# Nanobody mutations at the surface of a PemK/MazF toxin

The target is a type II toxin-antitoxin system PemK/MazF family toxin from a Chloroflexota bacterium.

Target sequence: MMNGWLSGHLCLTFVRRGNSNVVGDLVLAPLPFTDLSELKVRPVVVVADVGMRDWIVCQITSRWPERMLRIQIADSDLHNGNIRVISYARPDRIFTLNERVFRRTLGRLTDAKRDEILAAVRNLF

Starting nanobody, numbered sequentially along the chain: QVQLQESGGGLVQAGGSLRLSCAVSGITVSILNMYWYRQAPGKQRELVAIILLDGETDYADSAKGRFTISRDNTKNTVYLQMDNLKPEDTAVYYCNAKILIKSYWGQGTQVTVSS

All structures and binding outcomes here are computed predictions, not measurements.

## Mutant 1

After the mutations Leu32 to Lys and Leu100 to Gln, the binder shows a large predicted loss in affinity relative to the starting design, our reference until a mutant improves on it. The leucines lie against target Phe33 and Phe95, respectively. Polar replacements may suit this aromatic surface poorly, but the mutant cannot be placed reliably, so its contacts are unknown.

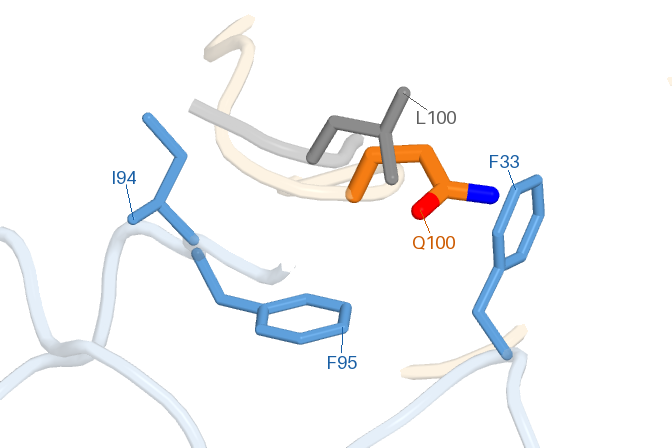
Leu100 to Gln overlaid on the reference pose, with the old side chain gray, the new one orange, and target Phe33, Ile94 and Phe95 blue. Here and below, any dashes link polar atoms that lie close in one sampled model; the text follows the consensus of the predictions, so the two can differ.

## Mutant 2

With Leu53 to Met, Lys98 to His and Leu100 to Ala, the binder is predicted to rank far below the reference. Binder Lys98, in CDR3, forms a salt bridge with target Asp54. Histidine is shorter and mostly neutral, so it may lose that pairing, though there is no dependable model to check.

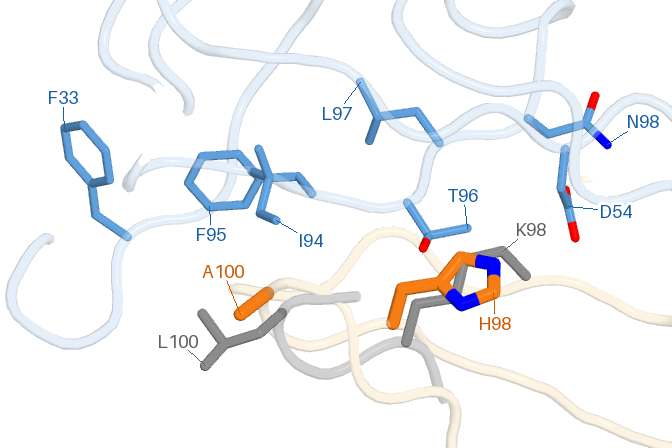
Lys98 to His and Leu100 to Ala, with target Asp54, Phe95 and Thr96.

## Mutant 3

Under Leu53 to Arg, Asp58 to Ala and Ile99 to Tyr, the interface is expected to become much weaker. In the reference, binder Leu53 touches target Pro32 and Leu39, binder Asp58 pairs with target Arg100, and binder Ile99 meets target Phe33. The mutant's placement is uncertain, but alanine cannot keep the salt bridge, which is one plausible cost.

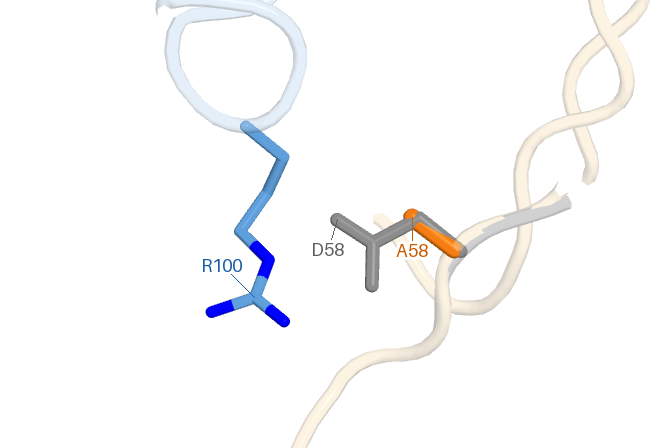
Asp58 to Ala overlaid on the reference pose, beside target Arg100.

## Mutant 4

Under Leu32 to Tyr, Asp54 to Glu and Ile99 to Lys, predicted binding is far worse. Binder Leu32 and Ile99 both contact target Phe33, while the binder's Asp54 rests against target Leu39. Added bulk and charge around the phenylalanine may be disruptive, although no trustworthy complex emerges.

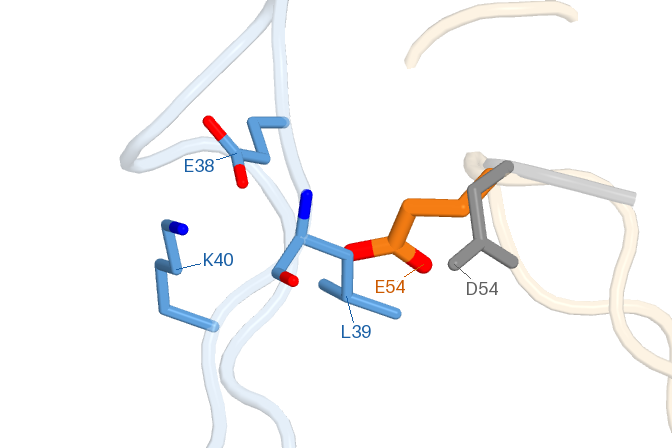
Binder Asp54 to Glu on the reference pose, with target Glu38, Leu39 and Lys40.

## Mutant 5

Changing Leu53 to Gly, Asp58 to Glu and Lys98 to Ala leaves the binder's predicted hold much looser. The new contacts are unresolved. Glutamate keeps the charge facing target Arg100 but lengthens its reach, and alanine removes the charge facing target Asp54. Either could contribute.

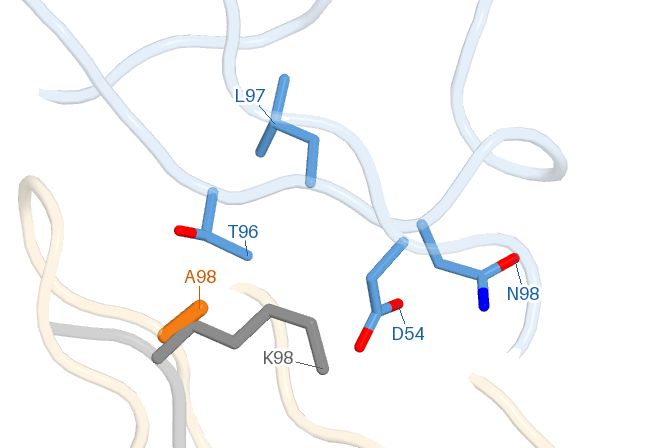
Lys98 to Ala, with target Asp54, Thr96, Leu97 and Asn98.

## Mutant 6

After Leu32 to Arg and Ser103 to Asp, computed affinity falls sharply. Binder Ser103 has no stable contact to lose, so suspicion falls on putting a charge where binder Leu32 meets target Phe33. Without a reliable structure, an effect of the new aspartate remains possible too.

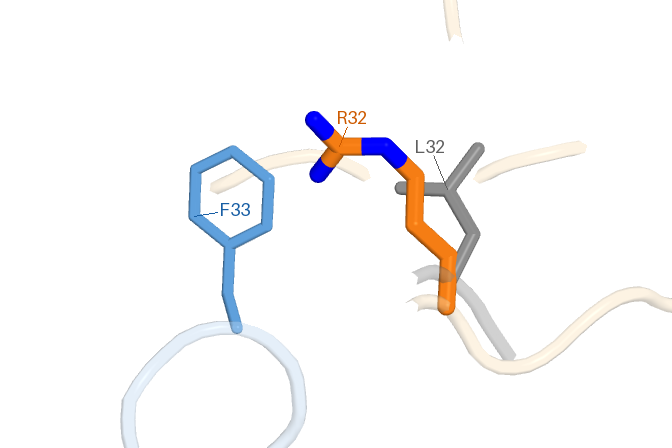
Leu32 to Arg on the reference pose, beside target Phe33.

## Mutant 7

With Asn33 to Ala, Ile50 to Phe and Leu52 to Thr, the binder is expected to rank well below the reference. Binder Asn33 only grazes the target, whereas Ile50 sits against target Arg100 and Val101, and Leu52 against target Pro30. A ring at 50 may crowd its site and threonine may cover less surface, but the mutant's position is too uncertain to tell.

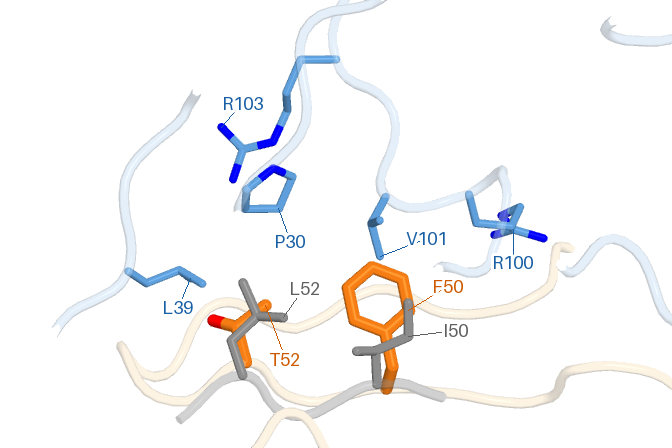
Ile50 to Phe and Leu52 to Thr, with target Pro30, Leu39, Arg100 and Val101.

## Mutant 8

Under Tyr35 to Gln, Asp54 to Thr and Glu56 to Arg, the modelled interface becomes far weaker. Binder Glu56 makes a salt bridge with target Arg103, so arginine would plausibly turn attraction into repulsion. No clear binding arrangement emerges, and the other mutations may share the blame.

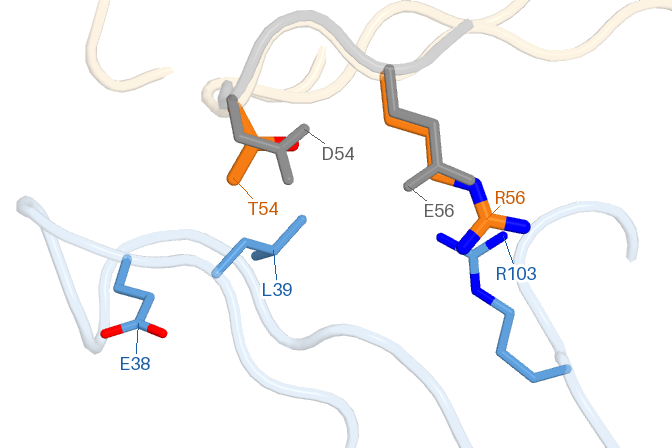
Glu56 to Arg and Asp54 to Thr on the reference pose, with target Glu38, Leu39 and Arg103.

## Mutant 9

Under Lys98 to Ile and Leu100 to Gly, computed binding is much worse. The mutant has no dependable placement. Glycine could still make binder Leu100's backbone hydrogen bond with target Thr96, but isoleucine cannot pair with target Asp54, which suggests that the missing charge matters.

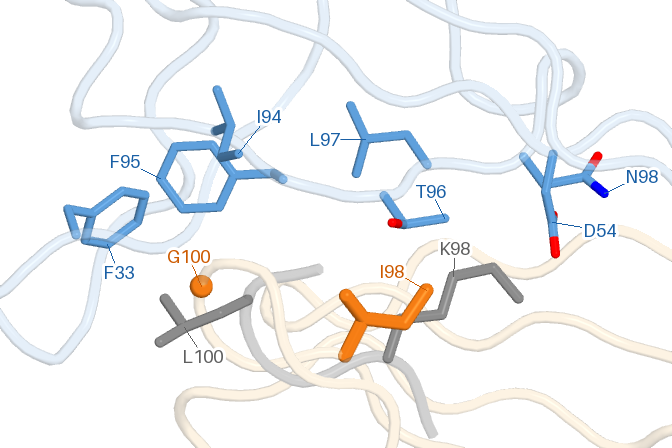
Lys98 to Ile and Leu100 to Gly, with target Asp54, Phe95 and Thr96.

## Mutant 10

Changing Tyr35 to Phe, Asp58 to Ser and Tyr59 to Trp leaves the predicted grip far looser. Target Arg100 is held by the charge of binder Asp58 and the backbone of binder Tyr59. Serine gives up that charge, a possible cause, although the new contacts cannot be established.

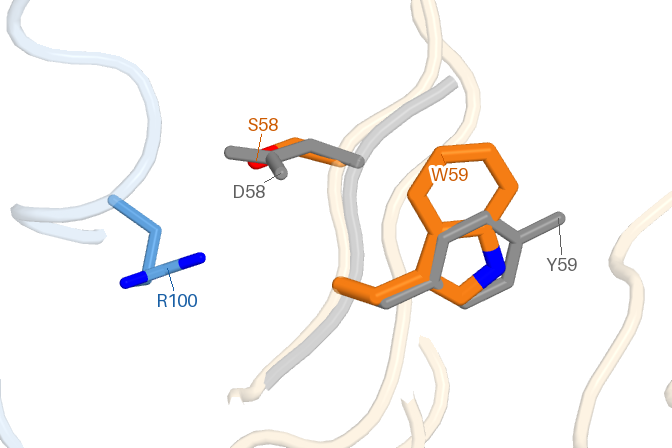
Asp58 to Ser and Tyr59 to Trp on the reference pose, beside target Arg100.

## Mutant 11

After Leu53 to Ile, Lys98 to His and Leu100 to Ala, the binder shows a predicted loss in affinity. Histidine may again weaken the pairing with target Asp54. The loss is milder than in mutant 2, which differs only at position 53, but neither gives a model firm enough to explain why.

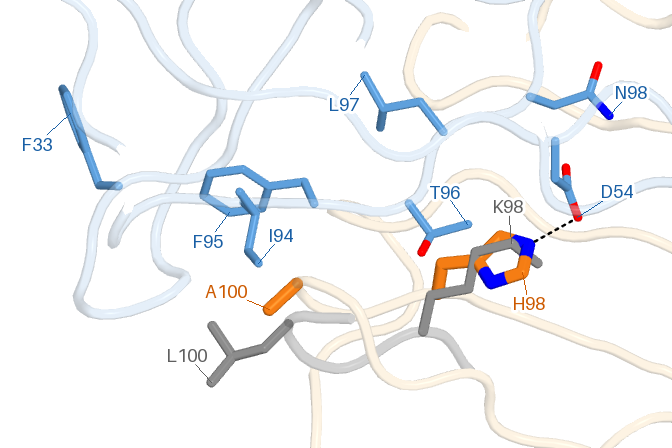
Leu100 to Ala and Lys98 to His, with target Asp54, Phe95 and Thr96.

## Mutant 12

With Ile50 to Gly and Ile101 to Val, the binder is computed to rank far below the reference. Both mutations trim hydrophobic side chains, one facing target Arg100 and Val101, the other target Ile94 and Phe95. Poorer packing is a reasonable inference, though the bound arrangement is uncertain.

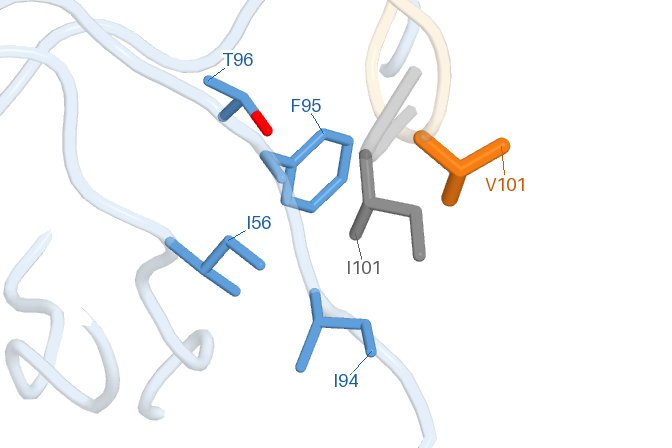
Ile101 to Val on the reference pose, with target Ile56, Ile94, Phe95 and Thr96.

## Mutant 13

Under Asn33 to Tyr, Leu53 to Met and Leu100 to Ala, the interface is predicted to become much stronger, and this mutant becomes the reference. Where asparagine only brushes target Pro30 and Pro32, binder Tyr33 reaches from CDR1 to hydrogen bond with the backbone of target Pro30 and lie against target Leu97. Nearby, binder Tyr35 gains a hydrogen bond to the backbone of target Asn98.

Binder Met53 keeps leucine's contacts, while Ala100 loses target Phe95 but retains the backbone bond with target Thr96. Tyrosine, offering both a nonpolar ring and a hydroxyl, is the likeliest source of the gain, but it is not tested alone. The other two mutations also appear in mutant 2, so they are tolerated in at least one setting.

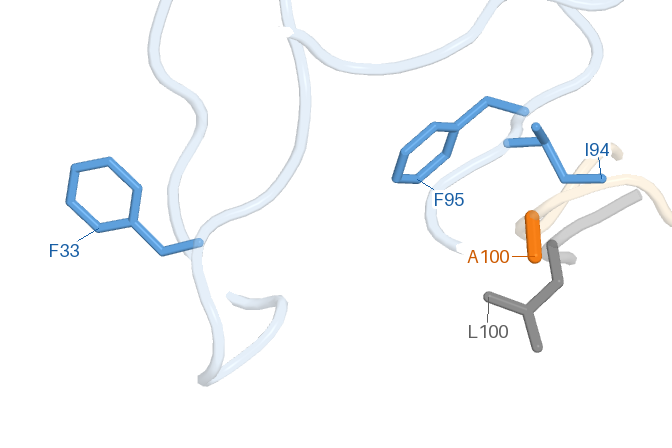
Leu100 to Ala, with target Phe33, Ile94 and Phe95.

## Mutant 14

Under Ile50 to Met, Lys98 to His and Ile101 to Leu, predicted binding is far worse than for the new reference. Binder Met50 keeps the same partners and Leu101 adds target Ile56, but His98 trades the salt bridge with target Asp54 for a hydrogen bond, adding another to the backbone of target Thr96. Binder Tyr35 and Tyr37 lose hydrogen bonds to target Asn98 and Asp54, respectively. Damage to this polar network may outweigh the additions.

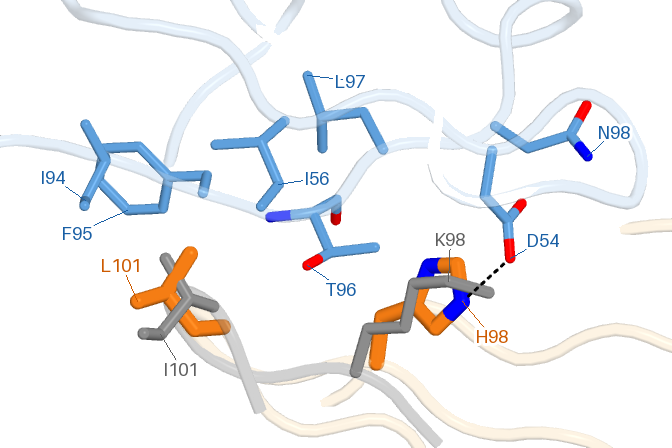
Ile101 to Leu and Lys98 to His, with target Asp54, Ile56, Phe95 and Thr96.

## Mutant 15

Changing Met53 to Gly and Ala100 to Gly leaves the predicted hold tighter, and both mutations join Tyr33 in the reference. Binder Gly53 gives up methionine's packing against target Pro32 and Leu39, but binder Leu32 now reaches both, and Tyr33 also meets target Leu39. Removing the side chain may let CDR1 settle closer, even though binder Ile31 and Asp54 lose their contacts. Binder Gly100 keeps the backbone bond with target Thr96, and the two glycines' contributions cannot be separated.

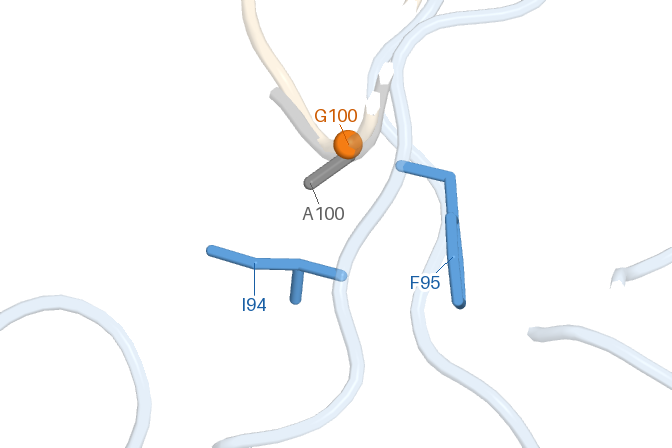
Ala100 to Gly, with target Ile94 and Phe95.

## Mutant 16

After Gly53 to Met and Ile101 to Leu, the binder shows a large predicted loss in affinity. Methionine reclaims target Pro32 and Leu39, and binder Leu32 and Tyr33 lose their recent gains there, consistent with competition for space. Binder Leu101 again adds target Ile56, but its different branching may fit less well overall.

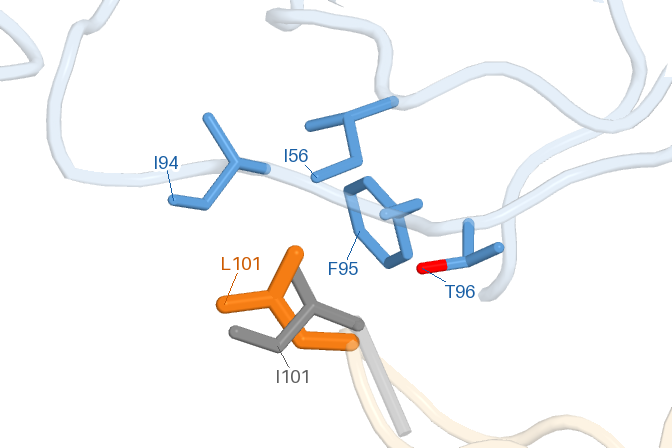
Ile101 to Leu, with target Ile56, Ile94, Phe95 and Thr96.

## Mutant 17

With Ile31 to Tyr, Lys98 to His and Gly100 to Ala, the binder is expected to rank far below the reference. Binder Ile31 has no lasting contact to lose, and alanine at 100 is tolerated in mutant 13. That points tentatively to losing lysine's salt bridge with target Asp54, though this complex cannot be modelled with confidence.

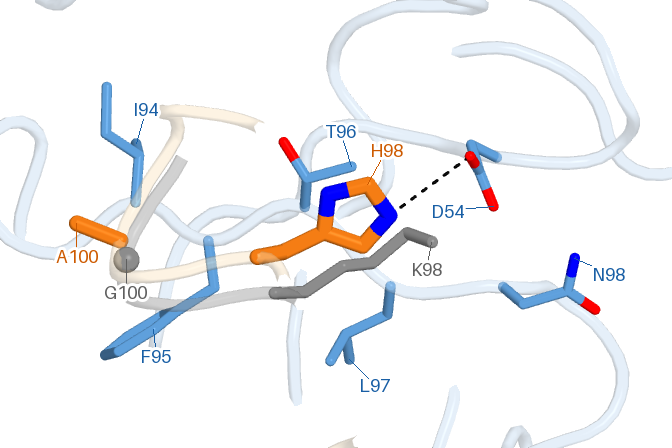
Lys98 to His and Gly100 to Ala, with target Asp54, Phe95 and Thr96.

## Mutant 18

Under Ile50 to Met, Gly100 to Ala and Ile101 to Leu, the computed interface becomes much weaker. The side chains facing target Val101 and Phe95 stay hydrophobic, so isoleucine's shape may matter at one or both sites. No reliable contacts are available to confirm this.

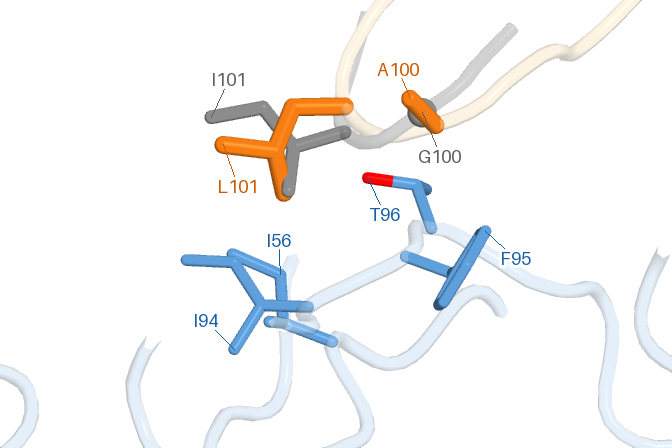
Ile101 to Leu and Gly100 to Ala, with target Ile56, Ile94, Phe95 and Thr96.

## Mutant 19

Under Ile31 to Tyr, Gly53 to Met and Ile101 to Leu, predicted binding is far worse. Binder Tyr31 picks up target Leu36, and Leu101 adds target Ile56. As in mutant 16, however, Met53 takes binder Leu32's place against target Pro32 and Leu39, and binder Lys98 also packs less against target Asp54. The added contacts apparently do not compensate.

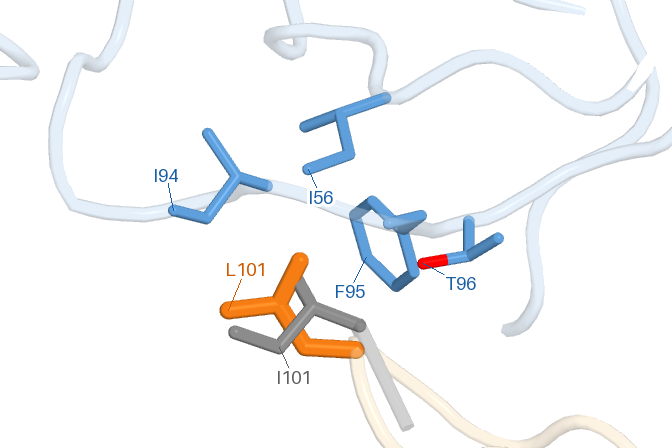
Ile101 to Leu, beside target Ile56, Ile94, Phe95 and Thr96.

## What the target wants from a binder

The best design is mutant 15, predicted to bind far better than the start. Its net mutations are Asn33 to Tyr, Leu53 to Gly and Leu100 to Gly.

Final sequence: QVQLQESGGGLVQAGGSLRLSCAVSGITVSILYMYWYRQAPGKQRELVAIILGDGETDYADSAKGRFTISRDNTKNTVYLQMDNLKPEDTAVYYCNAKIGIKSYWGQGTQVTVSS

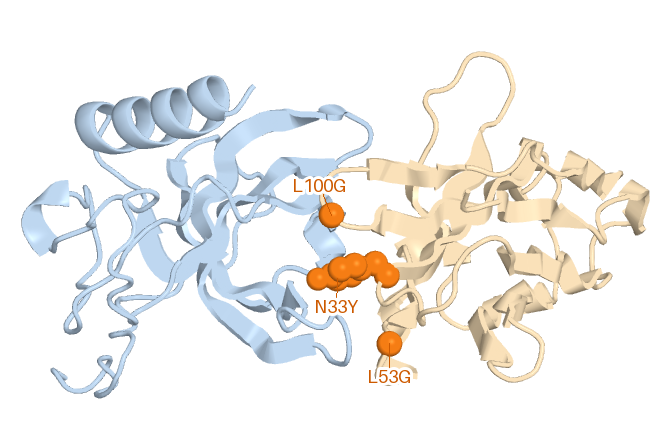
The final complex, with the target pale blue, the binder pale orange and side chains that differ from the start as orange spheres.

Around target Pro30, Pro32 and Leu39, the predictions favor leucine at binder position 32, a tyrosine at 33 that both packs and hydrogen bonds, and glycine at 53, which seems to leave them room. Along the target strand from Ile94 to Asn98, they favor lysine at binder position 98, paired with target Asp54, and isoleucine at 101. Binder position 100 bonds through its backbone and needs no side chain.

The favored design also keeps the acidic binder residues Glu56 and Asp58 opposite target Arg103 and Arg100, binder Ile50 against target Arg100 and Val101, and binder Tyr35 and Tyr37 hydrogen bonded to target Asn98.

Because every mutant combines mutations, these preferences are inferences. Within that limit, the predictions argue against disturbing the salt bridges, placing a charge at binder position 32, restoring bulk at 53, or treating the isoleucines at 50 and 101 as interchangeable with other hydrophobic residues.